# Substitutions in a minibinder against archaeal FAD synthase

A phenylalanine on a loop of archaeal FAD synthase is the landmark of this site, where a 68-residue helical minibinder meets it and a nearby tryptophan.

Target sequence: MVKKVMVAGVFDLIHPGHLYLLWKAKEMGTVVVVVARDSTVERVKGRKPIVPEDQRLEVVSNLKPVDQAVLGHEGDLLRVVEEVKPDVILLGPNQPFNEEWLEEELNRRGLNVEVVRLKEAYRGCRFYSSSQIIEEVLARAERRFNEPTGSRP

Starting binder: SRLTPEQRARLGAKIFALPEVGYDDNKPDIRNDPEFQRLEREFIAAYRADDSDALAAMDRVLEFYRAR

The two are predicted to dock like this:
């Protein structure tokens, strides 16, 4: 039986770290991605993603390792798990909560699912986070605005 | 004191929002941060005890997460 693997996340500015995680999920079975809604991200992180949720969903749906992508239910992972019915939830290395505790809590609520954590993030590229990409864009914009006008081509 | 049904529902919403959004940011060290580990342990212990202190404990986890 091919397992159904669920991965949840923001997937704002796509980078090879996202692809590494998704390909690891694909090694385990069919891949369903839950894309966090803008409202959930704002509530948890204090700000919205750069890319709006419908666009993030469209991009993720077209990544090679992804078999299906859906929007979350405004931070209600239980509802999403009930609808998707994954065999496995794959967490990234830095996603909160101890995976054993989270598995216990889901099982206690009647959801029979295994929670597994990817142990290492992929860092074999220049930018492996959305924040690094944003910082580089801002740094380049700052240099343009601070250059004397006579020095530009 | 014990969690009320309303407190439990609010807590559930916070618990499950965090795994949904936690990966896609530049927080590579958050799970290896000793303070985060302490806050997580405190939350889990209060929650398992059905103690209303779990509400404040979860808020401290969220505040730490947002500050990073």
């Amino acid at each position: 039986m091919v397992k159904k693997v669920m991965v949840a996340g923001v997937f704002d500015l796509i980078h090879p770290g996202h692809l590494y995680l998704l390909w690891k999920a694909k090694e385990m079975g069919t891949v369903v991605v839950v894309v966090a809604r803008d409202s959930t991200v704002e509530r948890v992180k204090g700000r919205k993603p750069i890319v709006p949720e419908d666009q993030r969903l469209e991009v993720v749906s077209n990544l090679k390792p992804v078999d299906q992508a859906v929007l979350g239910h405004e931070g209600d992972l239980l509802r999403v798990v009930e609808e998707v019915k994954p065999d496995v939830i794959l967490l990234g290395p830095n996603q909160p909560f101890n995976e054993e505790w989270l598995e216990e809590e889901l099982n206690r609520r009647g959801l029979n699912v295994e929670v597994v954590r990817l142990k290492e993030a992929y860092r074999g590229c220049r930018f492996y986070s959305s924040s690094q990409i944003i910082e580089e864009v801002l740094a380049r914009a700052e240099r343009r605005f601070n250059e004397p006008t006579g020095s530009r081509p | 004191s014990r969690l009320t049904p309303e407190q439990r529902a609010r807590l559930g919403a916070k618990i499950f929002a965090l795994p949904e959004v936690g990966y896609d940011d530049n927080k590579p060290d958050i799970r290896n941060d000793p303070e985060f580990q302490r806050l997580e342990r405190e939350f889990i212990a209060a929650y398992r005890a059905d103690d209303s202190d779990a509400l404040a404990a979860m808020d401290r986890v969220l505040e730490f997460y947002r500050a990073r």

All structures are predictions, and every verdict on binding is computed from them rather than measured. Each candidate is compared with the template, the best design so far. Substitutions are always in the binder.

## F36W

Binder Phe36, in helix 3, only grazes target Pro96. The modelled interface improves with tryptophan, which packs against that proline, probably because its larger ring spans the gap. F36W enters the template.

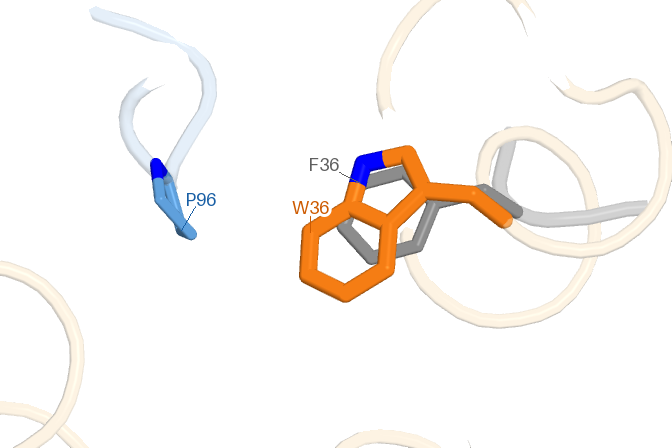
F36W beside target Pro96, with the old side chain gray, the new one orange and target residues blue. Only one of the repeated predictions is pictured each time, with dashes for its possible hydrogen bonds; only those that persist from model to model count as bonds in the text.

## Y47Q

In helix 3, binder Tyr47 lies against target Trp101 and Glu105 and hydrogen-bonds to Glu105 and Arg108. Glutamine is predicted to be severely damaging. It still reaches Trp101 and bonds to Glu105, but loses the Arg108 bond and the Glu105 packing, suggesting that the ring's breadth and reach matter.

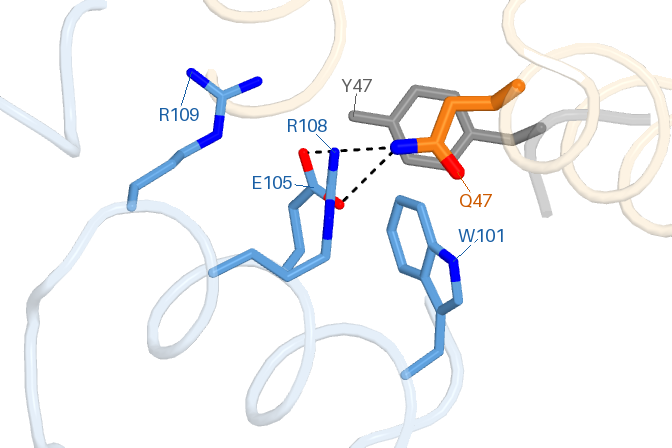
Y47Q with target Trp101, Glu105, Arg108 and Arg109.

## L18A+Y47K+R48I

Binder Leu18, in helix 1, rests on target Pro96 and Phe97. Tyr47 contacts target Trp101, Glu105 and Arg108, while binder Arg48 forms a salt bridge with Glu104. The modelled interface deteriorates sharply. Ala18 hardly reaches the target, Lys47 pairs with Glu105 but leaves Trp101, and Ile48 makes no lasting contact. Any of these losses could contribute.

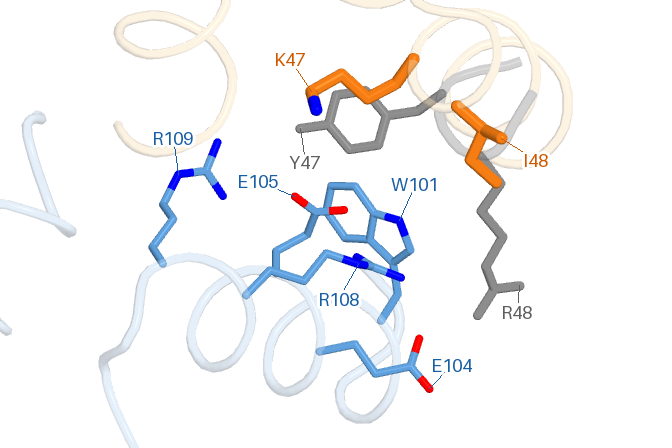
Y47K+R48I with target Trp101, Glu104, Glu105 and Arg108.

## E20D+K27Y+R48Y

Binder Glu20, in helix 1, touches target Ala36 and shares a backbone hydrogen bond with Gly9. Binder Lys27, in a loop, sits near target Arg47 and bonds through its backbone to Asn94; Arg48 pairs with Glu104. The combination is predicted to be damaging. Asp20 shifts to target Gly75, Asp76 and Leu77, Tyr27 keeps the backbone bond, and Tyr48 gives up the salt bridge. Their effects cannot be separated.

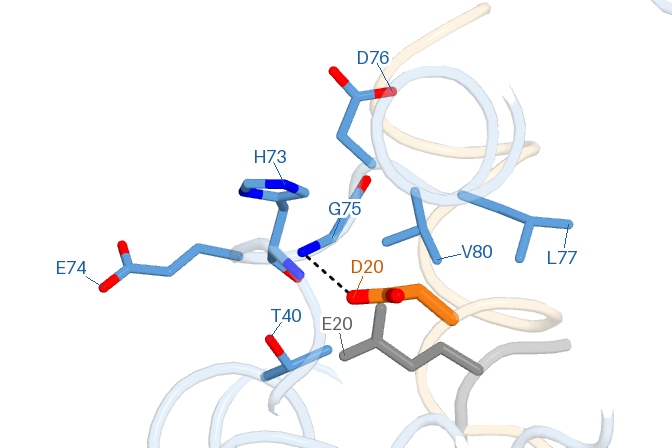
E20D with target Gly75, Asp76 and Leu77.

## P19V

Binder Pro19, in helix 1, packs against target Phe97 and Leu102, and its backbone bonds to Gln95. Valine is predicted to be advantageous and is carried forward. It preserves these contacts and adds target Leu77, so a branched nonpolar side chain may fill this hydrophobic pocket better.

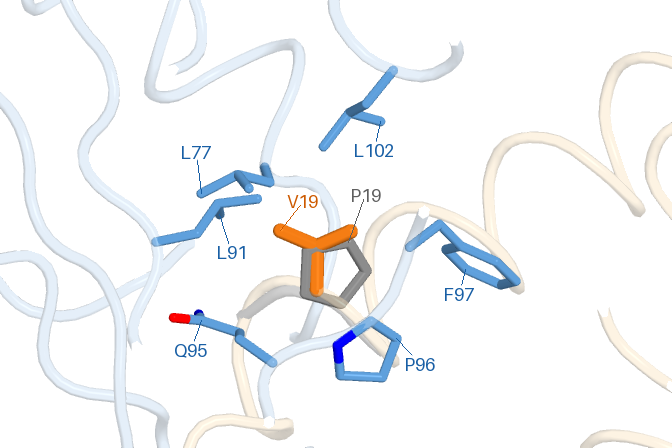
P19V with target Leu77, Gln95, Phe97 and Leu102.

## V19N

Binder Val19 now sits among target Leu77, Phe97 and Leu102. With asparagine, the modelled interface deteriorates markedly. The Gln95 bond remains and another forms to the target Pro96 backbone, but the hydrophobic packing disappears. A polar amide seems poorly suited to these surroundings.

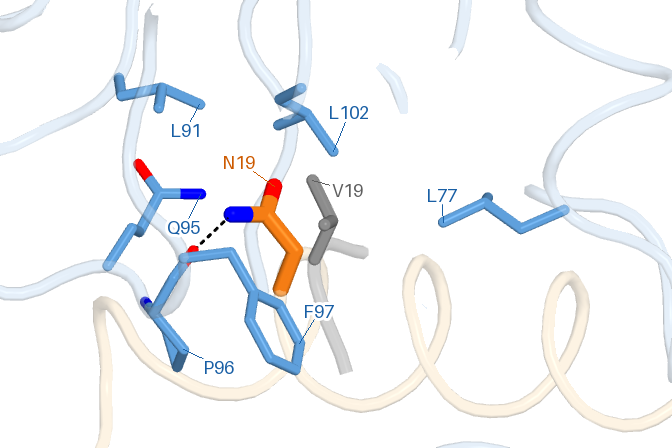
V19N with target Leu77, Pro96, Phe97 and Leu102.

## I15T

Binder Ile15, in helix 1, contacts target Phe97 and Trp101. Threonine is predicted to be tolerated, with no clear gain, so the template stays. It touches both rings, perhaps because it retains a branched shape and a methyl group.

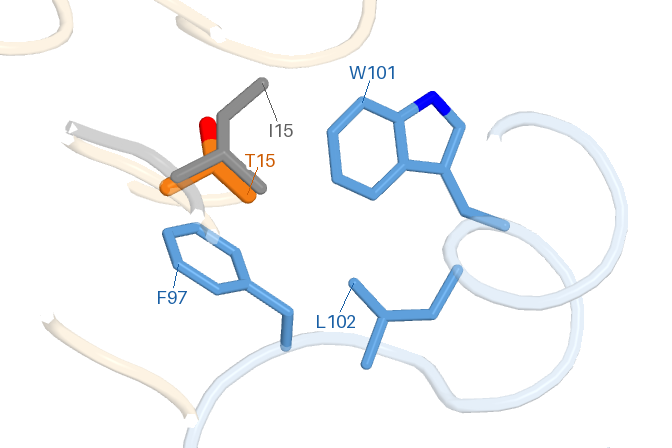
I15T with target Phe97, Trp101 and Leu102.

## L18M

In this template, binder Leu18 leans on target Phe97. Methionine leaves the modelled interface about level and is not retained. It contacts both Pro96 and Phe97, apparently supplying an equivalent nonpolar surface.

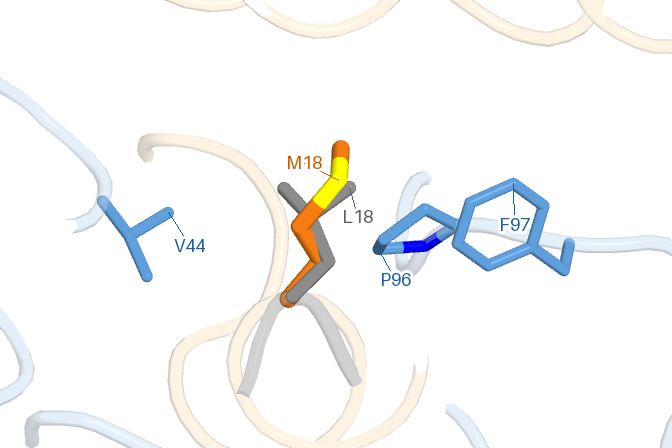
L18M with target Val44, Pro96 and Phe97.

## L18R+F43Y+Y65F

Binder Leu18 touches target Phe97, binder Phe43 in helix 3 touches Trp101, and binder Tyr65 in helix 4 touches Val44 and Lys45. Together the substitutions are predicted to be damaging. Arg18 lies on target Pro96 and Phe97, Tyr43 adds Phe97 and a bond to the Asn98 backbone, and Phe65 moves to Asn94 and Pro96. A charge beside nonpolar rings may be costly, but that effect is not isolated.

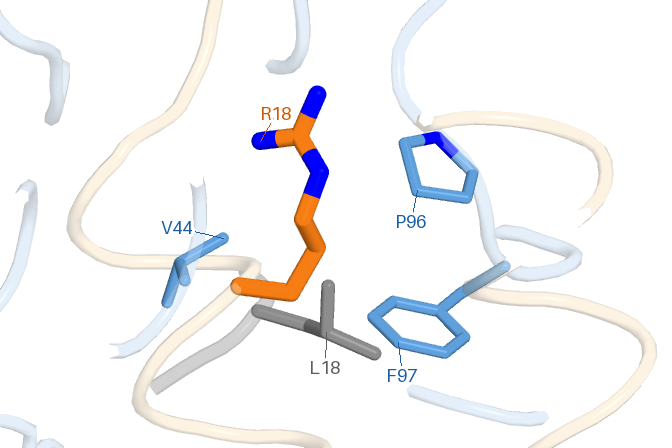
L18R with target Val44, Pro96 and Phe97.

## I15A+E40D+I44T

Binder Ile15 contacts target Phe97 and Trp101. In helix 3, binder Glu40 packs on Phe97 and bonds to the Asn98 backbone, while Ile44 meets Trp101. The modelled interface deteriorates severely. Ala15 still touches both rings, but Asp40 and Thr44 exchange their packing for hydrogen bonds to target Asn98. Reduced cover of the aromatic patch plausibly explains the combined result.

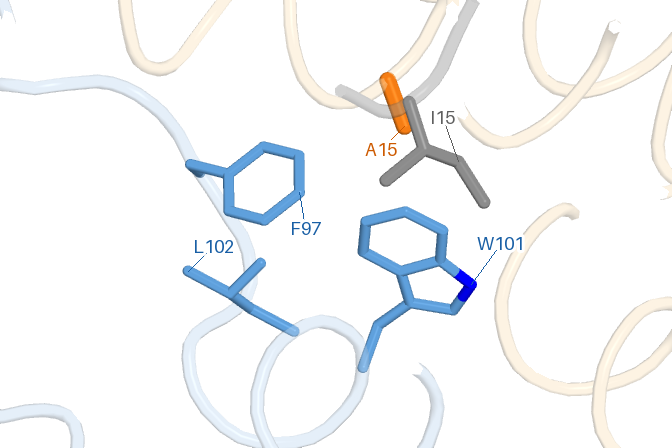
I15A with target Phe97, Trp101 and Leu102.

## E40N

Binder Glu40 spans target Phe97 and the Asn98 backbone. Asparagine is predicted to be damaging. It keeps the Phe97 contact but loses the hydrogen bond, which may need glutamate's length or charge.

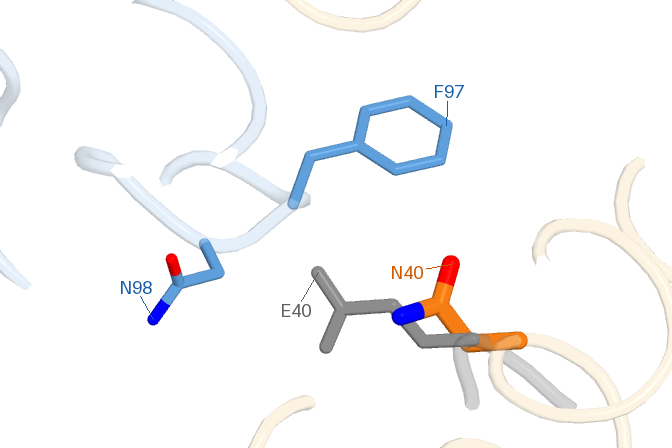
E40N with target Phe97 and Asn98.

## L18V

Valine replaces binder Leu18, which rests against target Phe97. The substitution is predicted to be tolerated, without displacing the template. Val18 reaches Pro96 and Phe97, suggesting that this position accepts nonpolar side chains of several sizes.

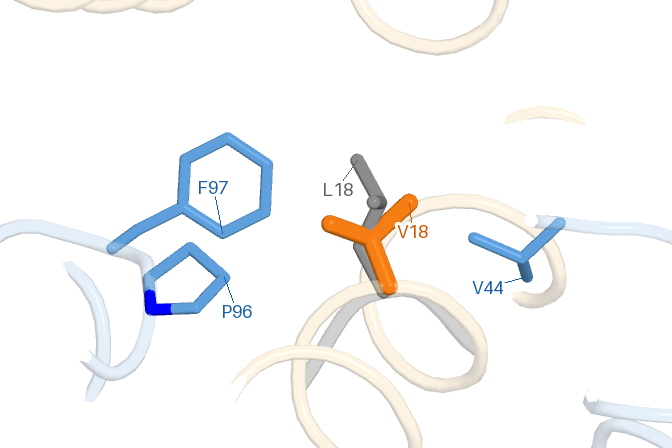
L18V with target Val44, Pro96 and Phe97.

## D24L

Binder Asp24, in the loop after helix 1, forms a salt bridge with target Lys45 and a backbone bond to Asn94. The modelled interface is essentially unchanged with leucine, and the template keeps aspartate. Only the backbone bond survives, so the salt bridge appears dispensable here.

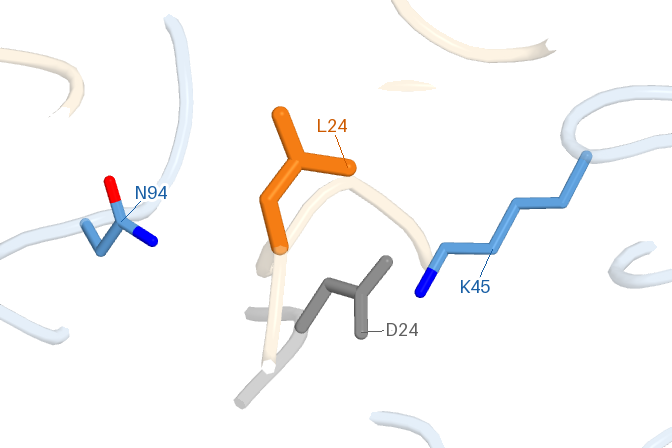
D24L with target Lys45 and Asn94.

## A13S+Y23L+P28L

Binder Ala13, in helix 1, brushes target Gly75. The binder's loop residue Tyr23 contacts target His18, Leu21, Gly92 and Gln95, while Pro28 in helix 2 has no stable partner. The modelled interface improves, and all three substitutions join the template.

Ser13 bonds to the backbones of target Gly75 and Leu77 and packs on Leu77. Leu23 settles against target Gly9, Phe11, Leu21 and Gln95, and the Leu28 backbone bonds to Asn94. New polar anchors and a different nonpolar fit may both help, although no single substitution can be credited.

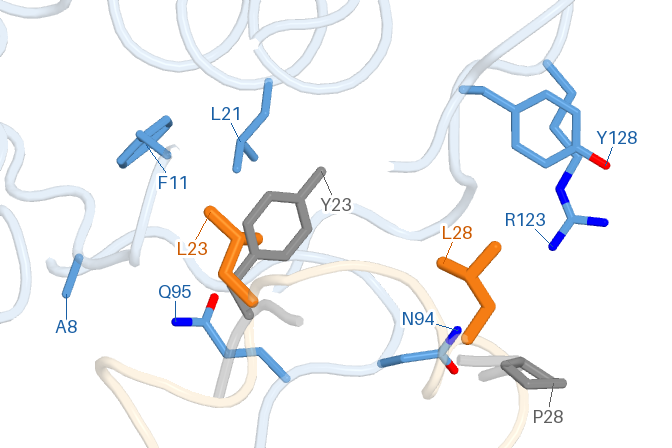
Y23L+P28L with target Phe11, Leu21, Asn94 and Gln95.

## L18K

Binder Leu18 now contacts both target Pro96 and Phe97. Lysine is predicted to be strongly damaging. It touches target Val44 and Phe97, leaves Pro96 and forms no salt bridge. Since methionine and valine are tolerated, the likely cost is an unpaired charge in a hydrophobic setting.

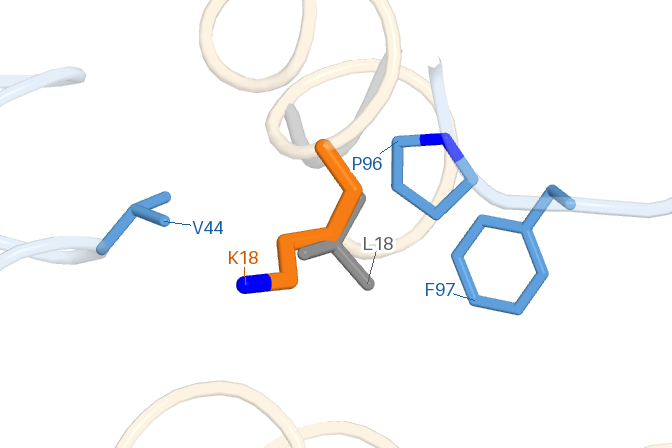
L18K with target Val44, Pro96 and Phe97.

## R10Q+K14D+E20V

Binder Arg10 and Lys14, in helix 1, have no persistent target contacts, and Glu20 touches target Ala36. The modelled interface deteriorates. Gln10 skims target Arg43, Asp14 forms a salt bridge with it, and Val20 packs against Ala8, Gly9 and Ala36. Binder Ser13 loses its hold on target Leu77, which may offset these gains.

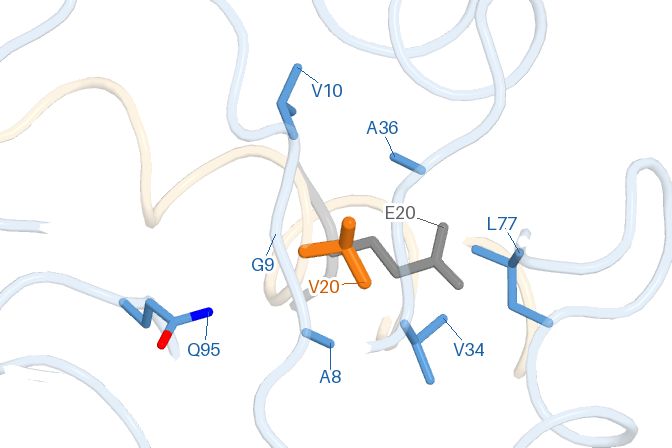
E20V with target Ala8, Gly9, Ala36 and Leu77.

## E20V

Here only binder Glu20, beside target Ala36, is replaced. Valine alone is also predicted to be damaging, so it could account for the preceding result. It again adds target Ala8 and Gly9, while binder Ser13, Phe16 and Leu18 lose packing on Leu77, Val80 and Pro96, respectively. Helix 1 may sit less well, but the contacts at position 20 do not explain the decline.

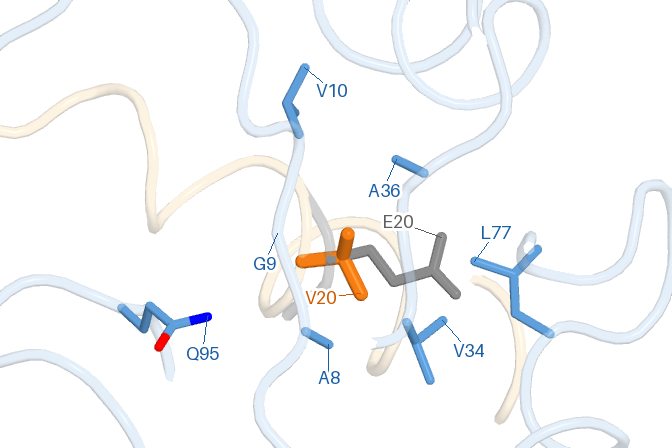
E20V on its own with target Ala8, Gly9, Val10 and Ala36.

## Resulting design

The best design carries A13S+P19V+Y23L+P28L+F36W. Its modelled interface is confidently predicted and greatly improved over the start.

Final binder: SRLTPEQRARLGSKIFALVEVGLDDNKLDIRNDPEWQRLEREFIAAYRADDSDALAAMDRVLEFYRAR

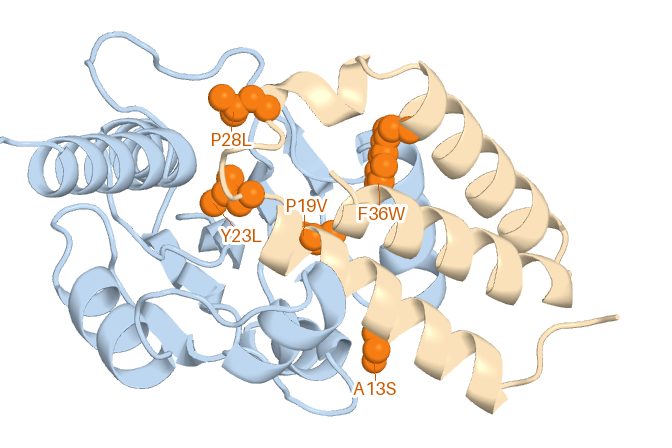
The final complex, with the target pale blue, the binder pale orange and side chains that differ from the start as orange spheres.

## What the target favors

The predictions favor nonpolar cover of target Pro96, Phe97 and Trp101. On the binder, this means tryptophan at 36, leucine, methionine or valine at 18, and isoleucine or threonine at 15. Valine is preferred at 19, although its side-chain packing is no longer evident in the final model. Binder Phe16, Val21, Phe43 and Ile44 supply further packing but are not tested individually.

The favored polar contacts come from binder Tyr47, which combines packing on target Trp101 with bonds to Glu105 and nearby arginines, and from binder Glu40, which reaches the Asn98 backbone. Glutamate is also preferred at 20, for unclear reasons. Binder Ser13, Leu23 and Leu28 are supported as a set, while position 24 accepts aspartate or leucine.

The predictions argue against lysine at 18, asparagine at 19 or 40, valine at 20 and glutamine at 47. Trading hydrophobic packing for a new hydrogen bond or salt bridge is generally disfavored around the target's aromatic patch.